Ranked variants of a minibinder against FliS

The target is the flagellar secretion chaperone FliS, from Bacillales.

Target sequence: MIGGNSVNPSEIYQRNQVTTARPEELTLMLYNGGIKFLQQAKAAIDKKDIAKAHSHITRVQDIVTELMVTLNMDYEISKTILPLYEYMKRRLIEANMAKDSEILNEIEGMFQELRTTWAQAMKQAKSV

Starting minibinder sequence: MNLSPKNFTKKEAKESLEELKKTKDPEELELLAYEYADPDSPEAQEKSERTKRFIKREFGLEEE

In silico complex, binder last:
């Protein structure tokens, strides 16, 4: 069959996963995305591709902003998390200005700890 | 310019991360994602839909 581009079945599946995701699953997706973009930013810095590094770090900044704006501040644990997100966003801005991979390593570690904590909490909430 | 105080801000961030890791209440973590007392509330649903749009945009999953 000769034709133009068709929609990628994997993209349809991934789009449907987001559309039907529960809120806690969305948070996990944000953490995974942040880690991905941080790794891409460090690779771009290693290649001295400043424009790509800027783009990827900015995307991580936007992820942290999304995490912050969706927090419900009526919960005590949110008062623990918000300063963490504020710190991460400020350090990302500093990393973007300096193109500093060591700061990106620090923030990636925090994303990985958050992801692990969130994933474990989601497993424990299930009845089995 | 809003540059972070290095030691003070980093210390708070590490303390917050350690506090989060100590929580044993998975329902409390789940409730962070939306208005918890009523997850079907308009506010919780609005926040969820906002994040879905954001993820689709950032990961190239939008339809044109």
């Amino acid at each position: 069959m000769i034709g133009g581009n068709s929609v990628n079945p994997s993209e349809i599946y991934q789009r449907n996963q987001v559309t039907t995701a529960r809120p806690e699953e969305l948070t996990l997706m944000l953490y995974n995305g942040g880690i991905k973009f941080l790794q891409q930013a460090k690779a771009a810095i290693d290649k001295k591709d400043i424009a790509k590094a800027h783009s990827h770090i900015t995307r991580v900044q936007d992820i942290v902003t999304e995490l912050m704006v969706t927090l419900n501040m009526d919960y005590e644990i949110s008062k623990t998390i918000l300063p963490l997100y504020e710190y991460m966003k400020r350090r990302l801005i500093e990393a973007n200005m300096a193109k500093d991979s060591e700061i990106l390593n620090e923030i990636e570690g925090m994303f990985q700890e958050l992801r692990t904590t969130w994933a474990q909490a989601m497993k424990q909430a299930k009845s089995v | 310019m809003n540059l972070s105080p290095k030691n003070f801000t980093k210390k708070e961030a590490k303390e917050s991360l350690e506090e989060l890791k100590k929580t044993k209440d998975p329902e409390e973590l789940e409730l962070l994602a939306y208005e918890y007392a009523d997850p079907d509330s308009p506010e919780a649903q609005e926040k969820s839909e906002r994040t879905k749009r954001f993820i689709k945009r950032e990961f190239g999953l939008e339809e044109e």

All structures, and all judgments of whether a change strengthens, weakens or preserves binding, are computed rather than measured.

In the first variant, with binder alanine 13 changed to methionine and leucine 61 to tryptophan, predicted binding appears diminished. Originally, binder Ala13 rests against target Tyr87, while binder Leu61 lies against target Gln14 and Arg15 and forms a backbone hydrogen bond to the latter. The variant cannot be placed reliably on the target, so its contacts offer no explanation. The starting design remains the current lead.

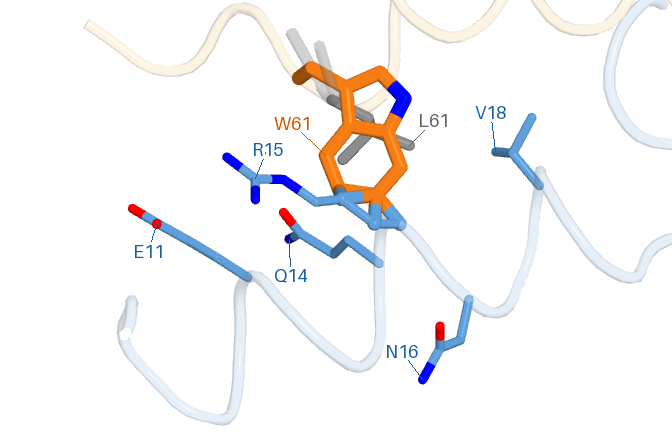
Binder leucine 61 to tryptophan, with the old side chain gray, the new one orange, and target residues including Gln14 and Arg15 blue. Throughout, dashed lines are the polar contacts of just the one model drawn; the text counts only contacts that most of the models share.

Changing tyrosine 34 to proline is expected to have essentially no effect on affinity. In this binder loop, tyrosine only grazes target Arg22, Glu24 and Tyr75, whereas proline sits against target Asn72. The aromatic ring seems to contribute little here, and the change is not kept.

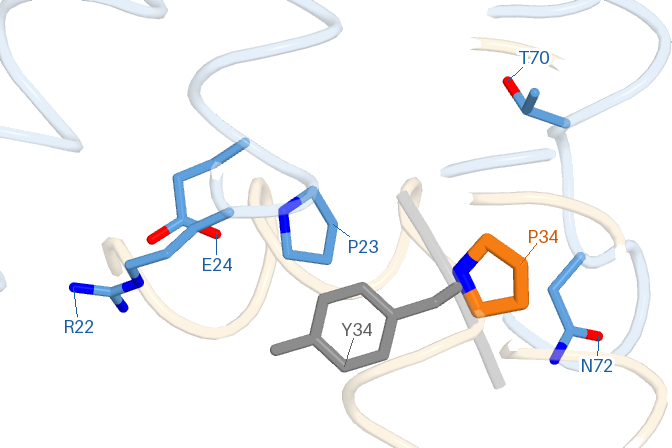
Binder tyrosine 34 to proline, with target Arg22, Glu24 and Asn72.

Bearing the change of glutamate 30 to phenylalanine, the binder is predicted to bind much more strongly. The glutamate, in helix 2, hardly reaches target Ala125, but the phenylalanine nestles among target Glu24, Trp118, Ala121, Met122 and Ala125. The likely benefit is that an aromatic ring covers a mostly nonpolar patch poorly suited to a carboxylate. This variant becomes the current lead.

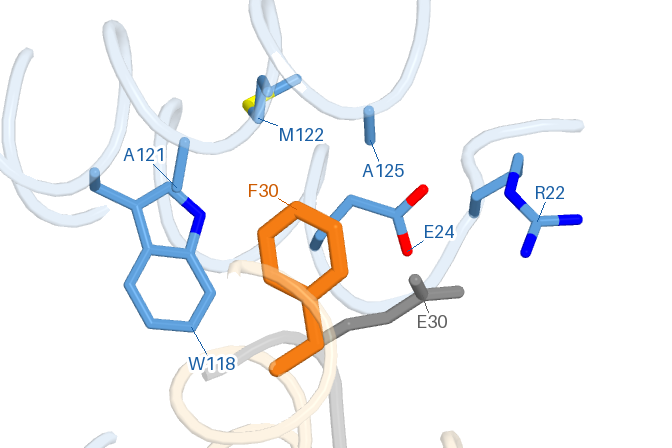
Binder glutamate 30 to phenylalanine, with target Glu24, Trp118, Ala121, Met122 and Ala125.

Modelled affinity after changing leucine 17 to phenylalanine and glutamate 63 to methionine stands below that of the current lead. In helix 1, binder Phe17 retains the leucine's contacts with target Leu84, Glu113 and Leu114 but loses Met110. Binder Met63 only brushes target Arg15, against which the glutamate lay, and the salt bridge from binder Lys21 to target Glu113 disappears. Either change could be responsible, and neither is kept.

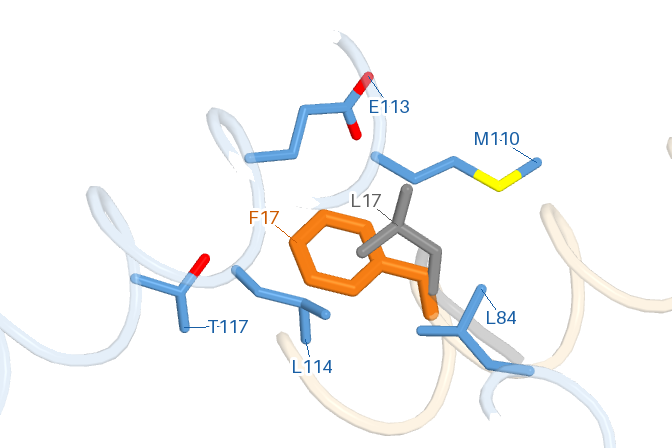
Binder leucine 17 to phenylalanine, with target Leu84, Met110, Glu113 and Leu114.

With lysine 24 changed to glutamine and proline 26 to tryptophan, predicted binding appears greatly diminished. Binder loop residue 24 gives up a marginal contact with target Gln124. In helix 2, binder Trp26 keeps the proline's contacts with target Ala121 and Gln124 but not Ala125. Farther away, binder Lys10 loses target Tyr87 and its salt bridge to target Glu106, suggesting that the pair shifts how the binder sits. Both changes are dropped.

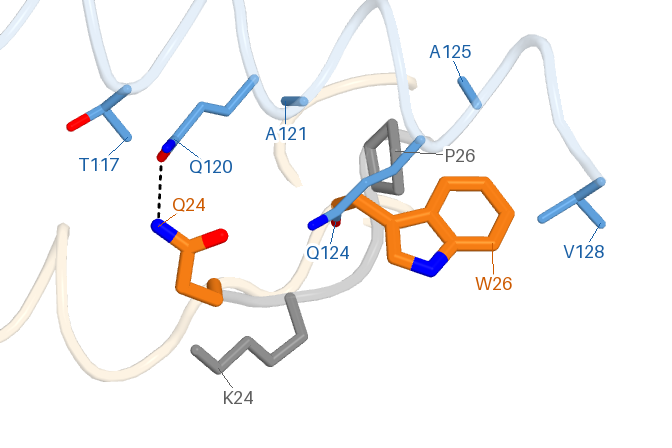
Binder proline 26 to tryptophan and lysine 24 to glutamine, with target Ala121, Gln124 and Ala125.

The expected effect on affinity of changing leucine 17 to glutamate is detrimental. Binder Glu17 loses the leucine's nonpolar partners, target Leu84, Met110 and Leu114, and touches only target Glu113. Trading hydrophobic packing for an acid beside another acid probably accounts for the decline, and the leucine stays.

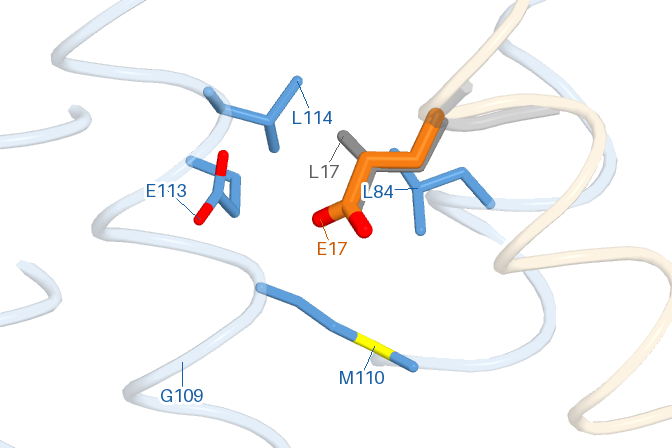
Binder leucine 17 to glutamate, with target Leu84, Met110, Glu113 and Leu114.

Bearing the change of leucine 17 to arginine, the binder is predicted to bind much less strongly. Arginine reaches target Leu84 and Met110 and forms a salt bridge with target Glu113, but loses target Leu114. The bridge between binder Lys10 and target Glu106 also breaks. Even a complementary charge seems a poor substitute for leucine's nonpolar fit, and the current lead stands.

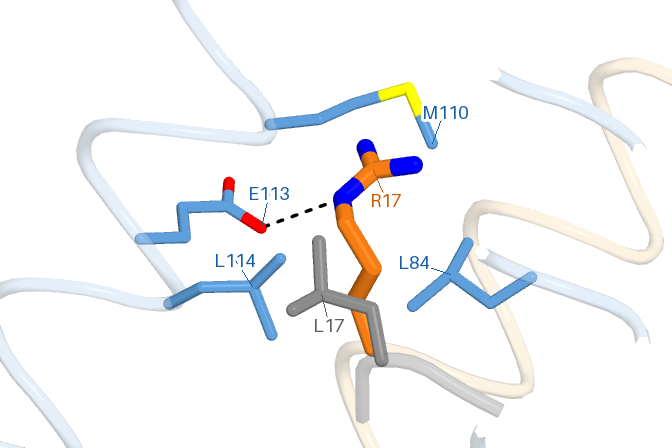
Binder leucine 17 to arginine, with target Leu84, Met110, Glu113 and Leu114.

Computed affinity after changing leucine 29 to phenylalanine falls below that of the current lead. The leucine, in binder helix 2, skims target Ile77, Thr117, Trp118 and Ala121, while phenylalanine presses against Thr117 and Trp118. Closer contact does not itself explain the loss, although the ring may be awkward to accommodate. The change is discarded.

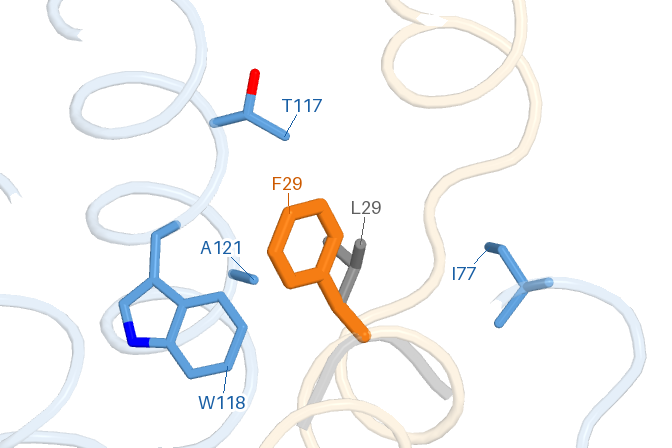
Binder leucine 29 to phenylalanine, with target Ile77, Thr117, Trp118 and Ala121.

When leucine 31 is changed to tryptophan, modelled binding appears sharply diminished. Both side chains extend from binder helix 2 onto target Tyr75, and elsewhere binder Ser16 and Leu32 gain target Thr80 and Leu71, respectively. These contacts do not account for so large a drop; the indole may simply be too bulky. Leucine is retained.

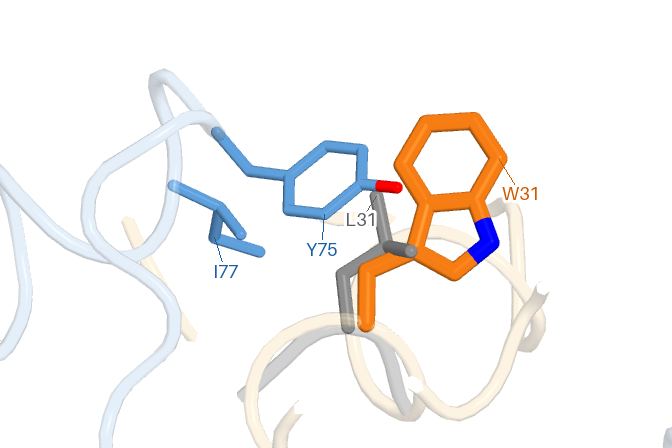
Binder leucine 31 to tryptophan, with target Tyr75 and Ile77.

The predicted effect of changing lysine 14 to arginine together with tyrosine 34 to proline is beneficial to affinity. In binder helix 1, a lysine that scarcely meets target Met110 gives way to an arginine that forms a salt bridge with target Glu113. Binder Pro34 keeps the tyrosine's contact with target Thr70 but not Asn72, and binder Lys47 gains a hydrogen bond to the backbone of target Leu71. The new salt bridge may help, but proline alone was neutral only in an earlier background, so neither change can be credited separately. This variant becomes the current lead.

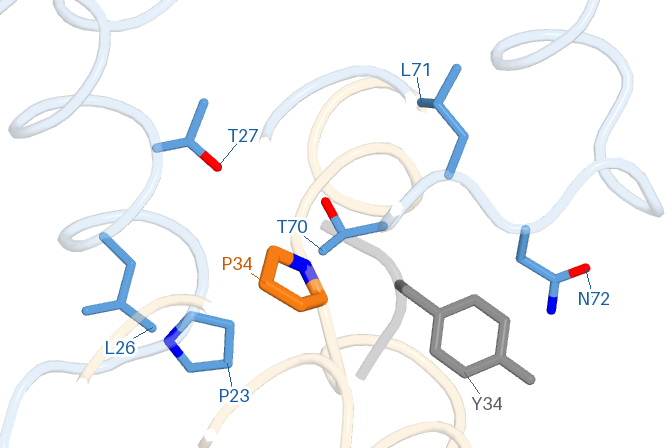
Binder tyrosine 34 to proline, with target Thr70, Leu71 and Asn72.

Bearing the changes lysine 24 to serine and threonine 51 to phenylalanine, the binder is expected to bind less strongly. Binder Ser24 preserves a backbone hydrogen bond to target Gln124. In helix 3, binder Phe51 adds target Leu67 and Thr70 to the threonine's contacts but forfeits hydrogen bonding to target Glu66. That polar loss may outweigh the added packing, though the two changes are not separated. Neither is carried forward.

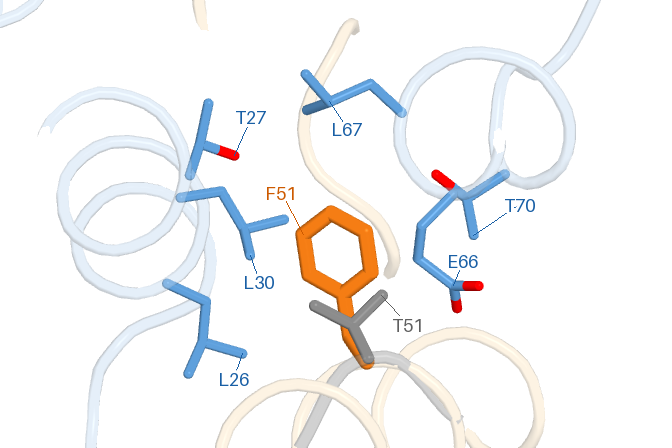
Binder threonine 51 to phenylalanine, with target Leu26, Leu30, Glu66, Leu67 and Thr70.

Predicted affinity after changing glutamate 35 and tyrosine 36 both to glycine stands above that of the current lead. Binder residue 35 remains at the fringe of target Pro23, and residue 36 loosens its contact with that proline. Meanwhile, binder Glu28 and Leu31 gain target Ile77, and binder Leu32 gains target Leu71. A more flexible loop may let helix 2 settle against the target. Both glycines pass into the current lead.

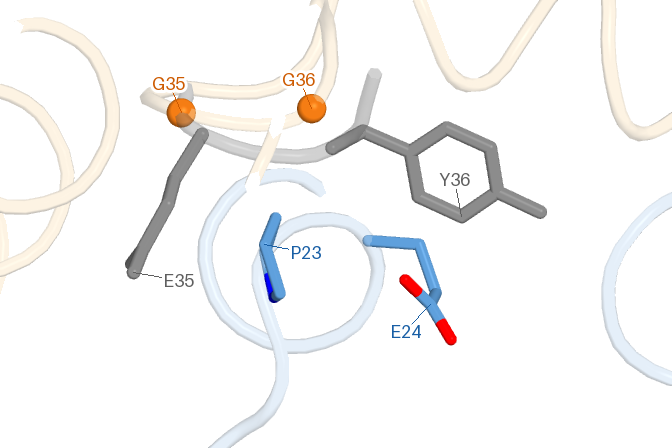
Binder glutamate 35 and tyrosine 36 to glycine, with target Pro23 and Glu24.

With proline 34 changed to phenylalanine and glutamate 58 to valine, computed binding appears diminished. Binder Phe34 adds target Leu30 to the proline's partners, Leu26 and Thr70. In helix 3, binder Val58 touches target Phe37 and Arg59 and removes a like charge near target Asp62, but loses the salt bridge and backbone hydrogen bond to Arg59. Binder Ala37 also leaves target Asn72 and Tyr75. The lost charge pair or a disturbed loop could be the cause, and both changes are set aside.

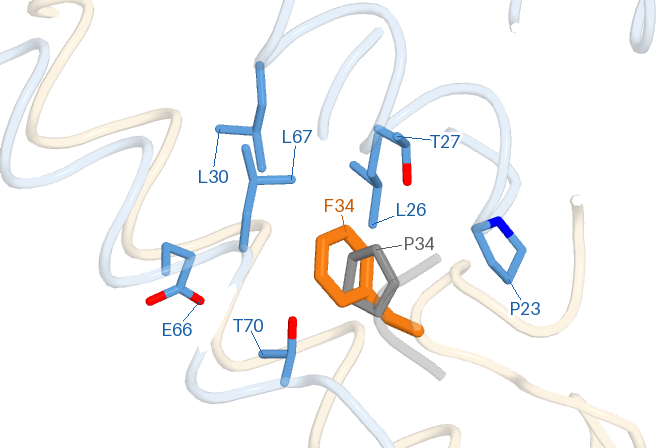
Binder proline 34 to phenylalanine, with target Leu26, Leu30 and Thr70.

Changing arginine 14 to histidine and lysine 47 to leucine has no appreciable expected effect on affinity. Binder His14 loses the salt bridge to target Glu113 and finds no lasting partner. In helix 3, binder Leu47 still meets target Thr70 but lacks the hydrogen bond to the backbone of target Leu71. These polar links therefore seem dispensable, or their loss is offset elsewhere. The current lead is unchanged.

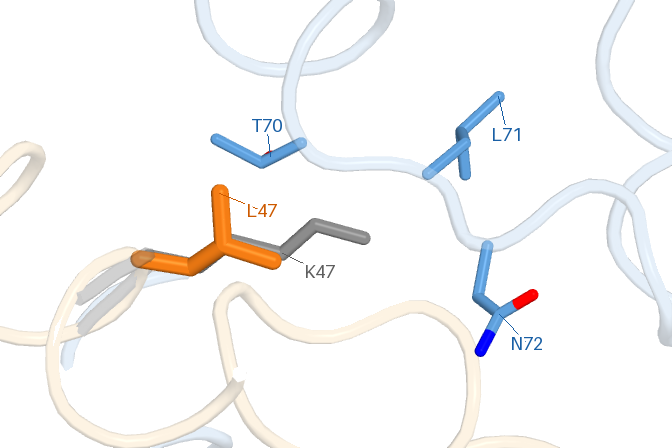
Binder lysine 47 to leucine, with target Thr70, Leu71 and Asn72.

Bearing the change of glutamate 19 to threonine, the binder is predicted to bind with about the same strength. Either side chain leans from binder helix 1 onto target Thr80, suggesting that this contact needs no charge. The change is not adopted.

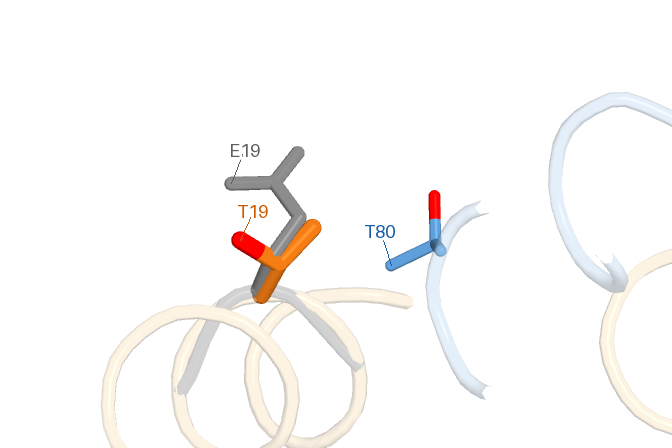
Binder glutamate 19 to threonine, with target Thr80.

Modelled affinity after changing leucine 29 to arginine lies below that of the current lead. In place of the leucine's glancing contacts, binder Arg29 hydrogen-bonds to target Thr117 and lies against target Trp118 and Ala121. However, binder Phe8 loses its backbone hydrogen bond to target Glu86, and binder Lys10 its salt bridge to target Glu106. As with phenylalanine here, a larger side chain may fit less comfortably despite touching more closely. Leucine is kept.

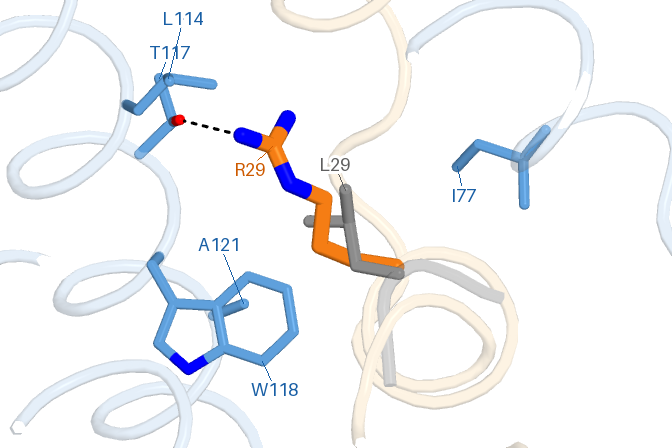
Binder leucine 29 to arginine, with target Thr117, Trp118 and Ala121.

The best design overall combines lysine 14 to arginine, glutamate 30 to phenylalanine, tyrosine 34 to proline, and glutamate 35 and tyrosine 36 to glycine. It is predicted to bind far better than the starting design, with a confidently modelled interface.

Final minibinder sequence: MNLSPKNFTKKEARESLEELKKTKDPEELFLLAPGGADPDSPEAQEKSERTKRFIKREFGLEEE

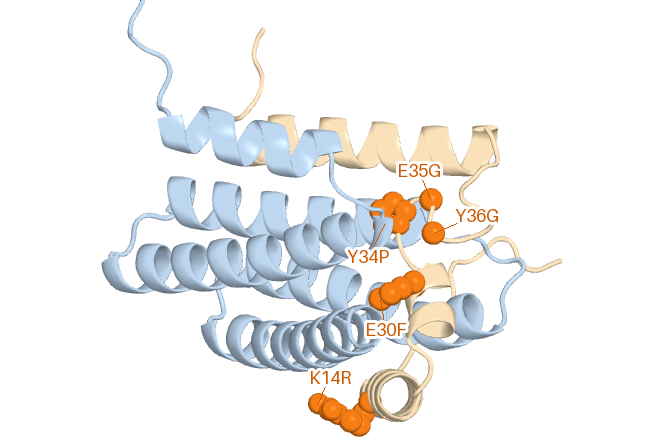
The final complex, with the target pale blue, the binder pale orange and side chains that differ from the start as orange spheres.

Against FliS, the predictions favor well-fitted hydrophobic side chains bordered by complementary charges. The clearest preferences are for binder Phe30 on the patch around target Trp118, Ala121 and Met122, and for binder Leu17 against target Leu84, Met110 and Leu114. Leucine is also preferred over the larger residues tried at binder positions 29 and 31. Binder Leu20 and Leu32 cover target Ile77 and Ile81, while binder Phe54, Ile55 and Phe59 cover the surface around target Leu30 and Phe37, although no variant tests these positions.

Support for the polar and loop positions comes from paired changes and is less certain. The favored design keeps a small hydrogen-bonding residue at binder position 51 facing target Glu66, an acid at 58 facing target Arg59, and proline followed by two glycines at 34 to 36. Basic binder residues 10, 14 and 21 face target Glu106 and Glu113, though the charge at 14 appears replaceable.

The predictions disfavor charge at binder position 17, extra bulk at 29 and 31, and the pairing of binder Gln24 with Trp26. Large aromatic replacements fare poorly in every variant tried except at position 30, where the ring replaces a scarcely engaged acid beside an available nonpolar surface.